Q: The target is the tRNA-binding domain of the phenylalanine--tRNA ligase beta subunit from Helicobacter hepaticus.

Target sequence: LKMPQKVVVGKILSLTPHPDADKLNVCKVSIGSQELQIVCGANNVKANQYVAVALEGAVIPHTKSGEIVIKQTNLRGIESCGMLCSSVELGLPKINDGIMVLDSTAGHLELGVELG

Starting minibinder sequence: GFPRVLREVLREARRRARRAGMSRRQARRFVDGARNAFRMIAADDGDPNDLDLIRDLSLEWLEANVGEAAAAPD

Folding the sequences together gives this model.
């Protein structure tokens, strides 16, 4: 099983509702070396979750709308600098309804380490 | 569904590229960017049936990016 490059362990530090798109959340996400702002529409995002973060330049081949290349994107005035991935988007079996939440008790998670 | 909304967005992207006077290379790059933006906007697994939001955000992306795309070198 081949994991996309530039997908790393991150931790959601906080989130707030997007001011102008009520189905989206503005997440502050640490990857260890820096903190990223990422806009996410998944219903299961919560502070303190460990998550799979696709960084700028990552190619995510199996989204429901096709292959995407992660780029910095402005969504109604809010910059999004990555993507929080579901397991299916990464080529894994479905684990969660929404983004994949990494189990910190199943092994050692280090922020910024690639999942692949 | 998603294919119809994507086609609508890409049709509008081509229309805007023509109105902006883009070269064939500029227009292809702009349309490819629009497709990628649509896919990023649609990738969230939150409310997958909010096609109106996805369409509106994608069209707003076109408006925000057409000027830069028309000014970019070939």
């Amino acid at each position: 099983l081949k994991m996309p490059q530039k997908v790393v362990v991150g931790k959601i530090l906080s989130l707030t509702p997007h001011p102008d798109a009520d189905k989206l959340n503005v997440c502050k996400v640490s990857i260890g070396s820096q903190e990223l702002q990422i806009v996410c529409g998944a219903n299961n995002v919560k502070a303190n979750q460990y998550v799979a973060v696709a960084l700028e330049g990552a190619v995510i081949p199996h989204t429901k709308s096709g292959e995407i290349v992660i780029k910095q994107t402005n969504l109604r005035g809010i910059e999004s600098c990555g993507m929080l991935c579901s397991s299916v988007e990464l080529g894994l079996p479905k684990i969660n309804d929404g983004i994949m939440v990494l189990d910190s008790t199943a092994g050692h998670l280090e922020l910024g380490v690639e999942l692949g | 569904g998603f294919p119809r909304v994507l086609r609508e967005v890409l049709r509008e992207a081509r229309r805007r590229a023509r109105r902006a006077g883009m070269s064939r290379r500029q227009a292809r790059r702009f349309v490819d960017g629009a497709r990628n933006a649509f896919r990023m906007i649609a990738a969230d697994d939150g409310d997958p049936n909010d096609l109106d939001l996805i369409r509106d955000l994608s069209l707003e992306w076109l408006e925000a990016n057409v000027g830069e795309a028309a000014a970019a070198p070939d």

A: All structures and effects on binding discussed here are computed, not measured.

Q: What happens with E to F at position 60, in the binder's third helix?

A: Predicted binding is greatly reduced. The binder's E60 lies against target R76 and forms a salt bridge with it, which an uncharged phenylalanine cannot do. Losing that pairing is a plausible cause, but the variant cannot be placed reliably on the target, so its contacts are unknown.

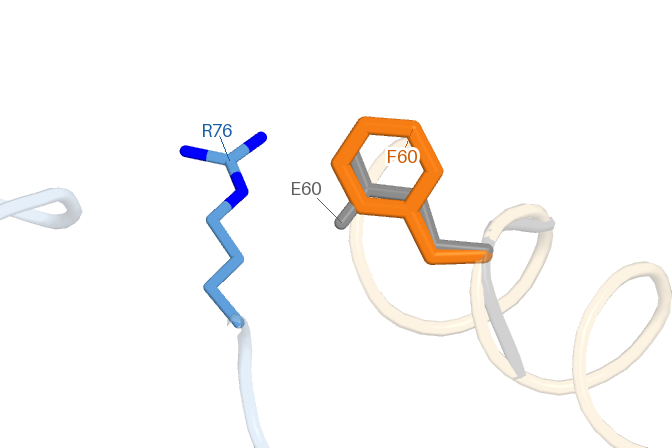
E to F at position 60 near target R76, overlaid on the earlier pose, with the old side chain gray, the new one orange and target residues blue. Only one of the repeated predictions is pictured each time, with dashes for its possible hydrogen bonds; a bond that most other predictions lack is treated as absent in the text.

Q: What about N to L at position 36 together with D to Y at position 44, both in the second helix?

A: This variant ranks far lower, so the starting design remains the baseline. Binder N36 hydrogen-bonds to the backbone of target V69, and binder D44 to that of target G41. Leucine has no polar side-chain group, and tyrosine is much bulkier than aspartate. The new pose is uncertain, however, and neither edit can be blamed alone.

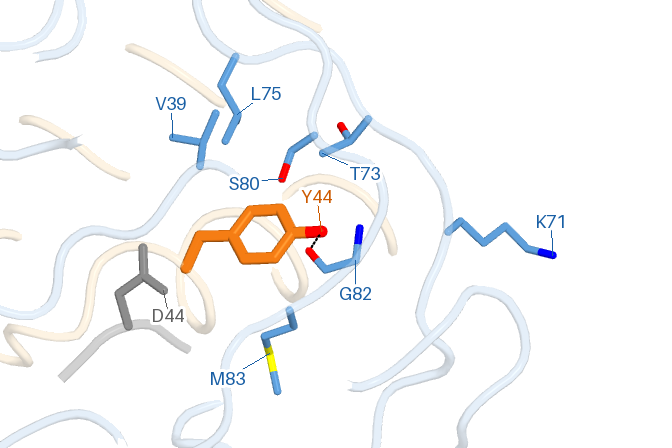
D to Y at position 44, with target residues including V39, T73, L75 and M83.

Q: And D to V at position 45, at the end of that helix?

A: Predicted binding is much stronger, and this becomes the baseline. Binder D45 forms a salt bridge with target K64, whereas valine only grazes target L24, G41 and A42. Next door, binder D44 stops resting against target C40 and G41, and its hydrogen bond to G41 now runs from backbone to backbone. Valine's light contacts hardly explain so large a gain, which may come from the helix end settling differently.

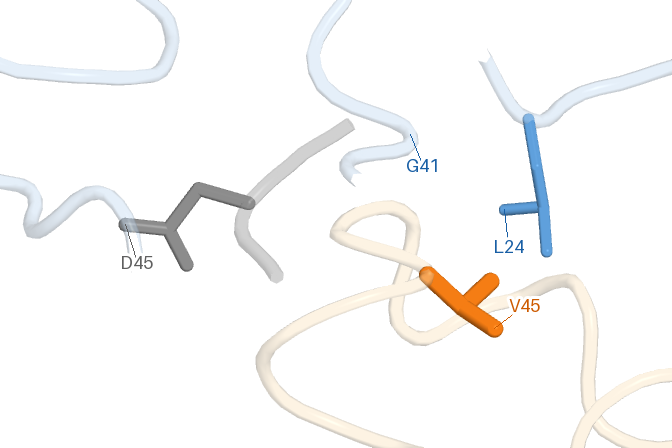
D to V at position 45 near target L24 and G41, with the old binder overlaid on the new pose.

Q: How does F to N at position 2, in the first helix, fare alongside L to I at position 57, in the third?

A: Predicted binding is essentially unchanged, and neither edit is kept. Asparagine gives up the contact that binder F2 makes with target K64, while isoleucine leans on target R76 as leucine does. Binder I41 also loses touch with target L75. These lost contacts seem dispensable, unless the edits offset each other.

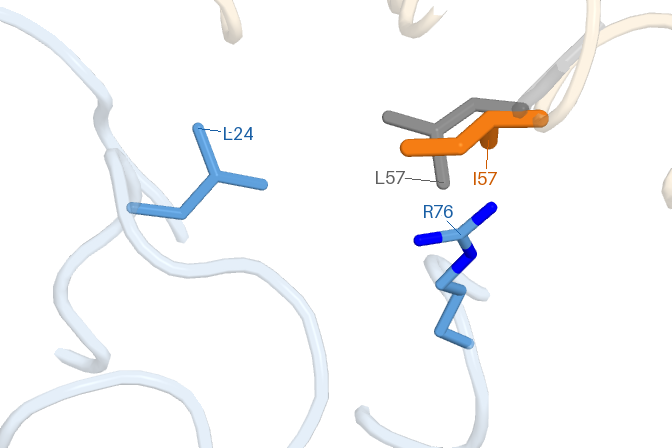
L to I at position 57, beside target L24 and R76.

Q: What comes of G to D at position 33, in the second helix, with L to F at position 53, in the third?

A: The pair is predicted to boost binding, and both edits join the baseline. Binder G33 has no lasting target contact, but aspartate forms a salt bridge with target K71. Binder L53 only brushes target R76, while the broader phenylalanine ring settles against target A21, K23 and L24, whose carbon-rich side chains suit it. Either edit, or both, could supply the gain.

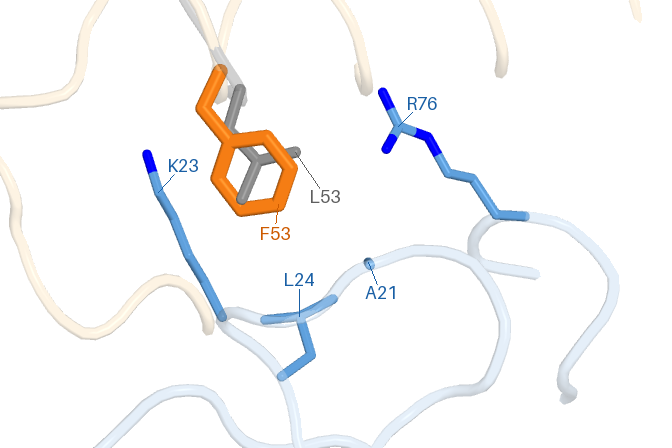
L to F at position 53, among target A21, K23, L24 and R76.

Q: Suppose the second helix takes N to R at position 36 and V to P at position 45?

A: That is predicted to destabilize the complex severely. Arginine loses the hydrogen bond to target V69 and brings a positive charge close to target K71. Proline, which lacks a backbone NH and can distort a helix, meets a different patch at target S86, G98 and I99. Binder R39 also loses its hydrogen bonds to the backbone of target S65 and E67. The effects of the edits cannot be separated here.

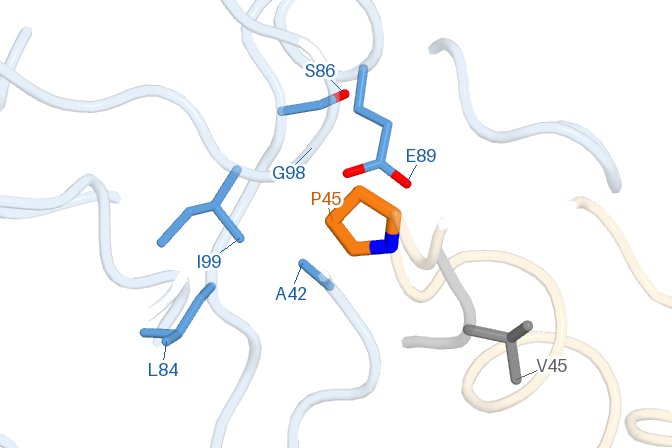
V to P at position 45 near target S86, G98 and I99, with the old binder overlaid on the new pose.

Q: In the third helix, what about L to F at position 57 plus E to D at position 60?

A: Predicted binding is far weaker, and the contacts do not readily explain it. Phenylalanine keeps the contact with target R76 and adds target A21, L24 and L75. Aspartate retains the salt bridge to R76, though it no longer lies along that side chain. The ring may crowd the site, or the shorter acid may pair less well.

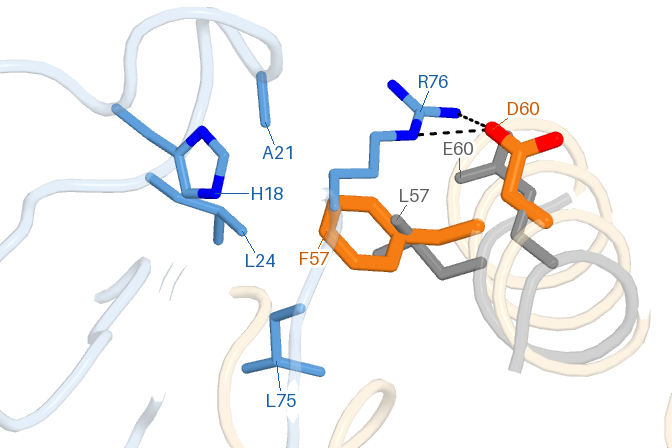
L to F at position 57 and E to D at position 60, with target H18, A21, L24, L75 and R76.

Q: How does E to V at position 60 compare with the baseline?

A: It ranks lower. Valine still touches target R76 but cannot form glutamate's salt bridge. As with phenylalanine here, the missing negative charge is a likely cost, and valine's branched side chain is also less suited to a helix.

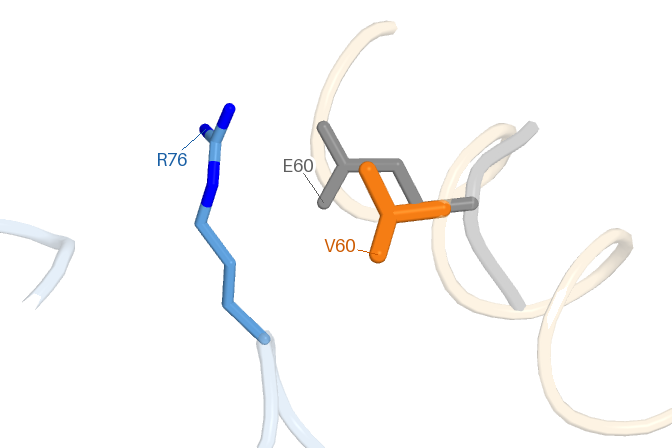
E to V at position 60, next to target R76.

Q: What does G to D at position 46 do, in the loop after the second helix?

A: It is predicted to diminish binding. The backbone of binder G46 hydrogen-bonds to the backbone of target G41. Aspartate trades that bond for a salt bridge with target K64, apparently a poor exchange. Glycine can adopt backbone angles that other residues resist, which may let the loop make the bond.

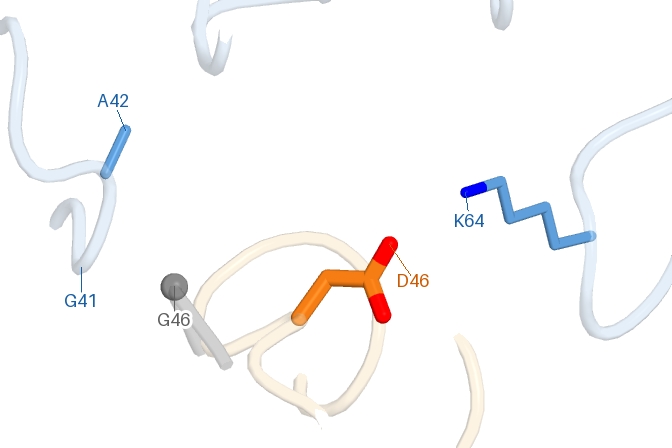
G to D at position 46, with target G41, A42 and K64.

Q: And A to V at position 43, in the second helix?

A: Predicted binding stays about level, so alanine remains. Binder A43 makes only glancing contact with target I68, M83 and E89. The larger valine presses more fully against them and reaches target T63 too. There seems to be room for it, but filling that room brings no clear benefit.

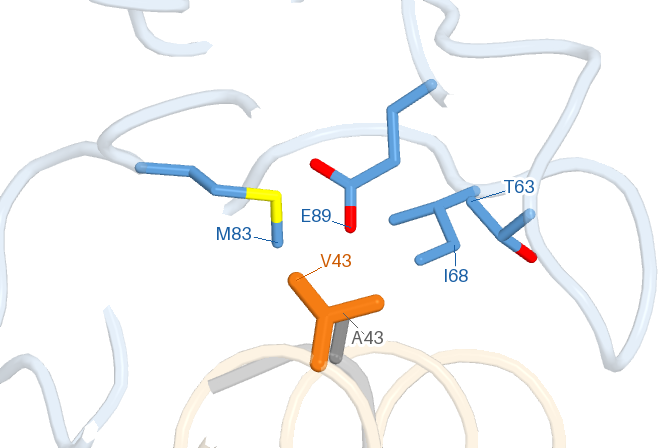
A to V at position 43, among target T63, I68, M83 and E89.

Q: Back in the loop, what about G to V at position 46?

A: Predicted binding is reduced. Valine rests on target A42, and binder F2 gains contact with target K64, but the backbone hydrogen bond to target G41 disappears. Both a charged and a nonpolar replacement lose this bond, which suggests that glycine's backbone geometry is what matters.

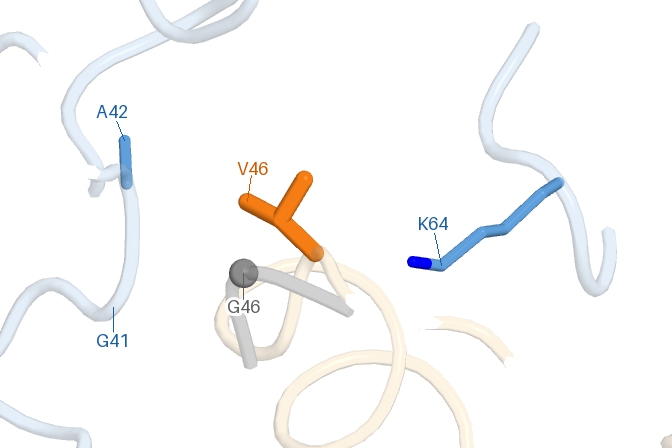
G to V at position 46, with target G41, A42 and K64.

Q: What is the effect of F to L at position 38, in the second helix?

A: The variant ranks about even with the baseline and is not carried forward. Binder F38 only skims target S65, and leucine has no consistent target contact, although the backbone of binder R39 gains a hydrogen bond to S65. Position 38 appears peripheral to the interface.

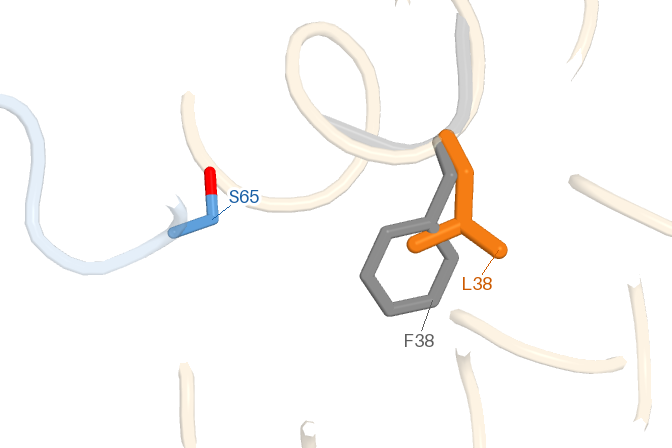
F to L at position 38, near target S65.

Q: How about F to D at position 53, in the third helix?

A: Predicted binding is sharply reduced. The ring of binder F53 covers target A21, K23 and L24, whereas aspartate scarcely reaches K23, despite their opposite charges. This single edit suggests that nonpolar coverage of the patch matters, though it does not reveal how much binder D33 adds.

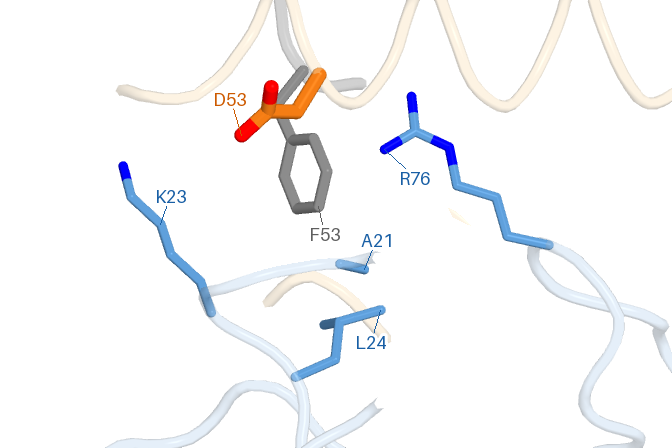
F to D at position 53, with target A21, K23, L24 and R76.

Q: What does N to L at position 36 do on its own?

A: It ranks far below the baseline. Leucine is close to asparagine in size but cannot hydrogen-bond to the backbone of target V69, and it lies against target K71 instead. Binder D33 loses its salt bridge to K71, while binder R39 and M40 lose contact with target G66 and I68, respectively. Asparagine seems to hold this stretch of helix in register with the target strand.

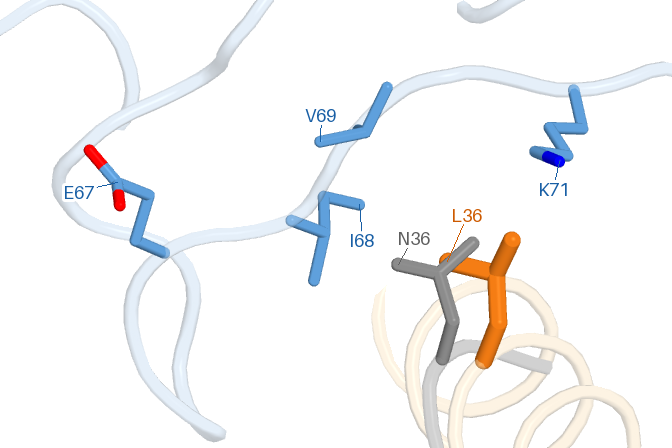
N to L at position 36, beside target E67, I68, V69 and K71.

Q: And E to L at position 60?

A: Predicted binding is much weaker. Leucine stays against target R76 but offers no salt bridge. Since leucine suits helices well, the lost charge is a likelier cause than poor helix formation. The contacts do not show why it costs more than valine.

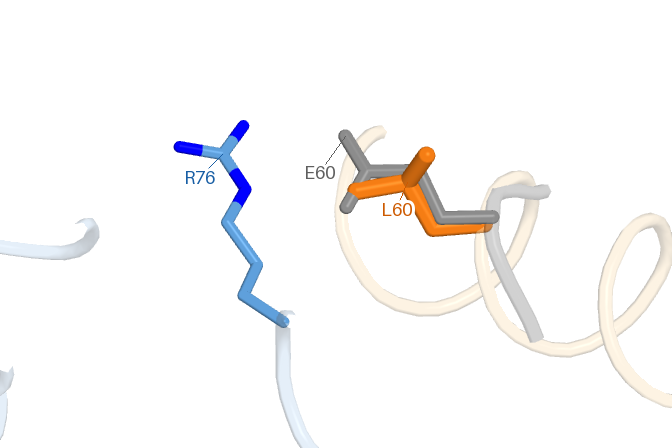
E to L at position 60, next to target R76.

Q: How does N to R at position 36 fare without the proline edit?

A: It is predicted to destabilize the complex greatly. The hydrogen bond to target V69 is lost again, and arginine sits near the like charge of target K71. Binder D33 loses its salt bridge, and binder R39 its hold on target S65 and G66. Repulsion may contribute, but neutral leucine also ranks far lower, so the missing asparagine contact is the likely common cause.

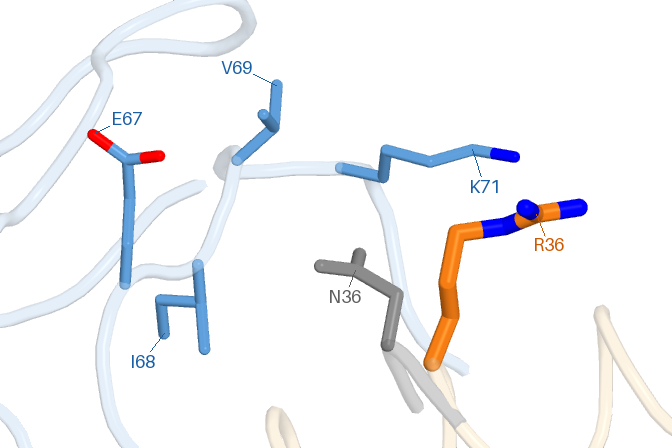
N to R at position 36, beside target E67, I68, V69 and K71.

Q: What happens with D to I at position 44, in the second helix?

A: Predicted binding is improved, making this the new baseline. Isoleucine keeps the backbone hydrogen bond to target G41 and nestles against target V39, L75 and M83, while binder A43 draws closer to M83. That hydrophobic patch probably suits a branched aliphatic side chain better than a charged one. The earlier tyrosine says little about size limits here, because it comes paired with the costly leucine at position 36.

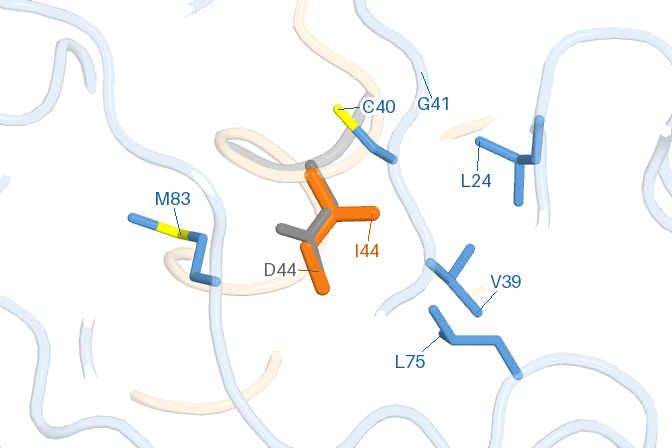
D to I at position 44, with target residues including V39, G41, L75 and M83.

Q: Which design ranks highest overall?

A: The one combining G to D at position 33, D to I at position 44, D to V at position 45 and L to F at position 53. Its predicted binding is far stronger than the starting design's, and its interface is modelled with confidence.

Final sequence: GFPRVLREVLREARRRARRAGMSRRQARRFVDDARNAFRMIAAIVGDPNDLDFIRDLSLEWLEANVGEAAAAPD

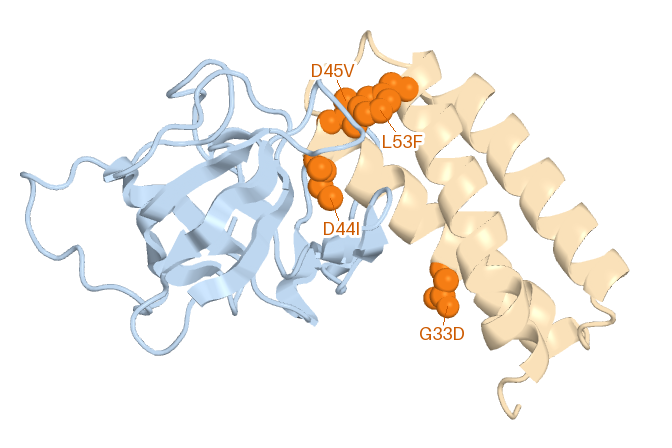
The whole final complex, with the target pale blue, the binder pale orange and side chains that differ from the start as orange spheres.

Q: What does this target want from a binder?

A: The predictions favor specific polar anchors beside hydrophobic contacts, mostly on the binder's second and third helices. The anchors are asparagine at 36 for the backbone of target V69, glutamate at 60 for target R76, and a loop glycine at 46 near target G41. For the nonpolar patches, they favor phenylalanine at 53 against target A21, K23 and L24, and isoleucine at 44 against target V39, L75 and M83. Valine is strongly preferred to aspartate at 45.

Binder D33 pairs with target K71, binder D50 with target K23, and binder R39 and M40 line the target's stretch from S65 to K71, although no variant isolates their contributions. Binder positions 2, 38 and 43 tolerate the edits tried, as does 57 with isoleucine.

The predictions disfavor leucine or arginine at 36, nonpolar residues at 60, aspartate at 53 and a side chain at 46. They also argue against trusting an extra contact or salt bridge for its own sake, especially when it displaces a hydrogen bond to the target's backbone.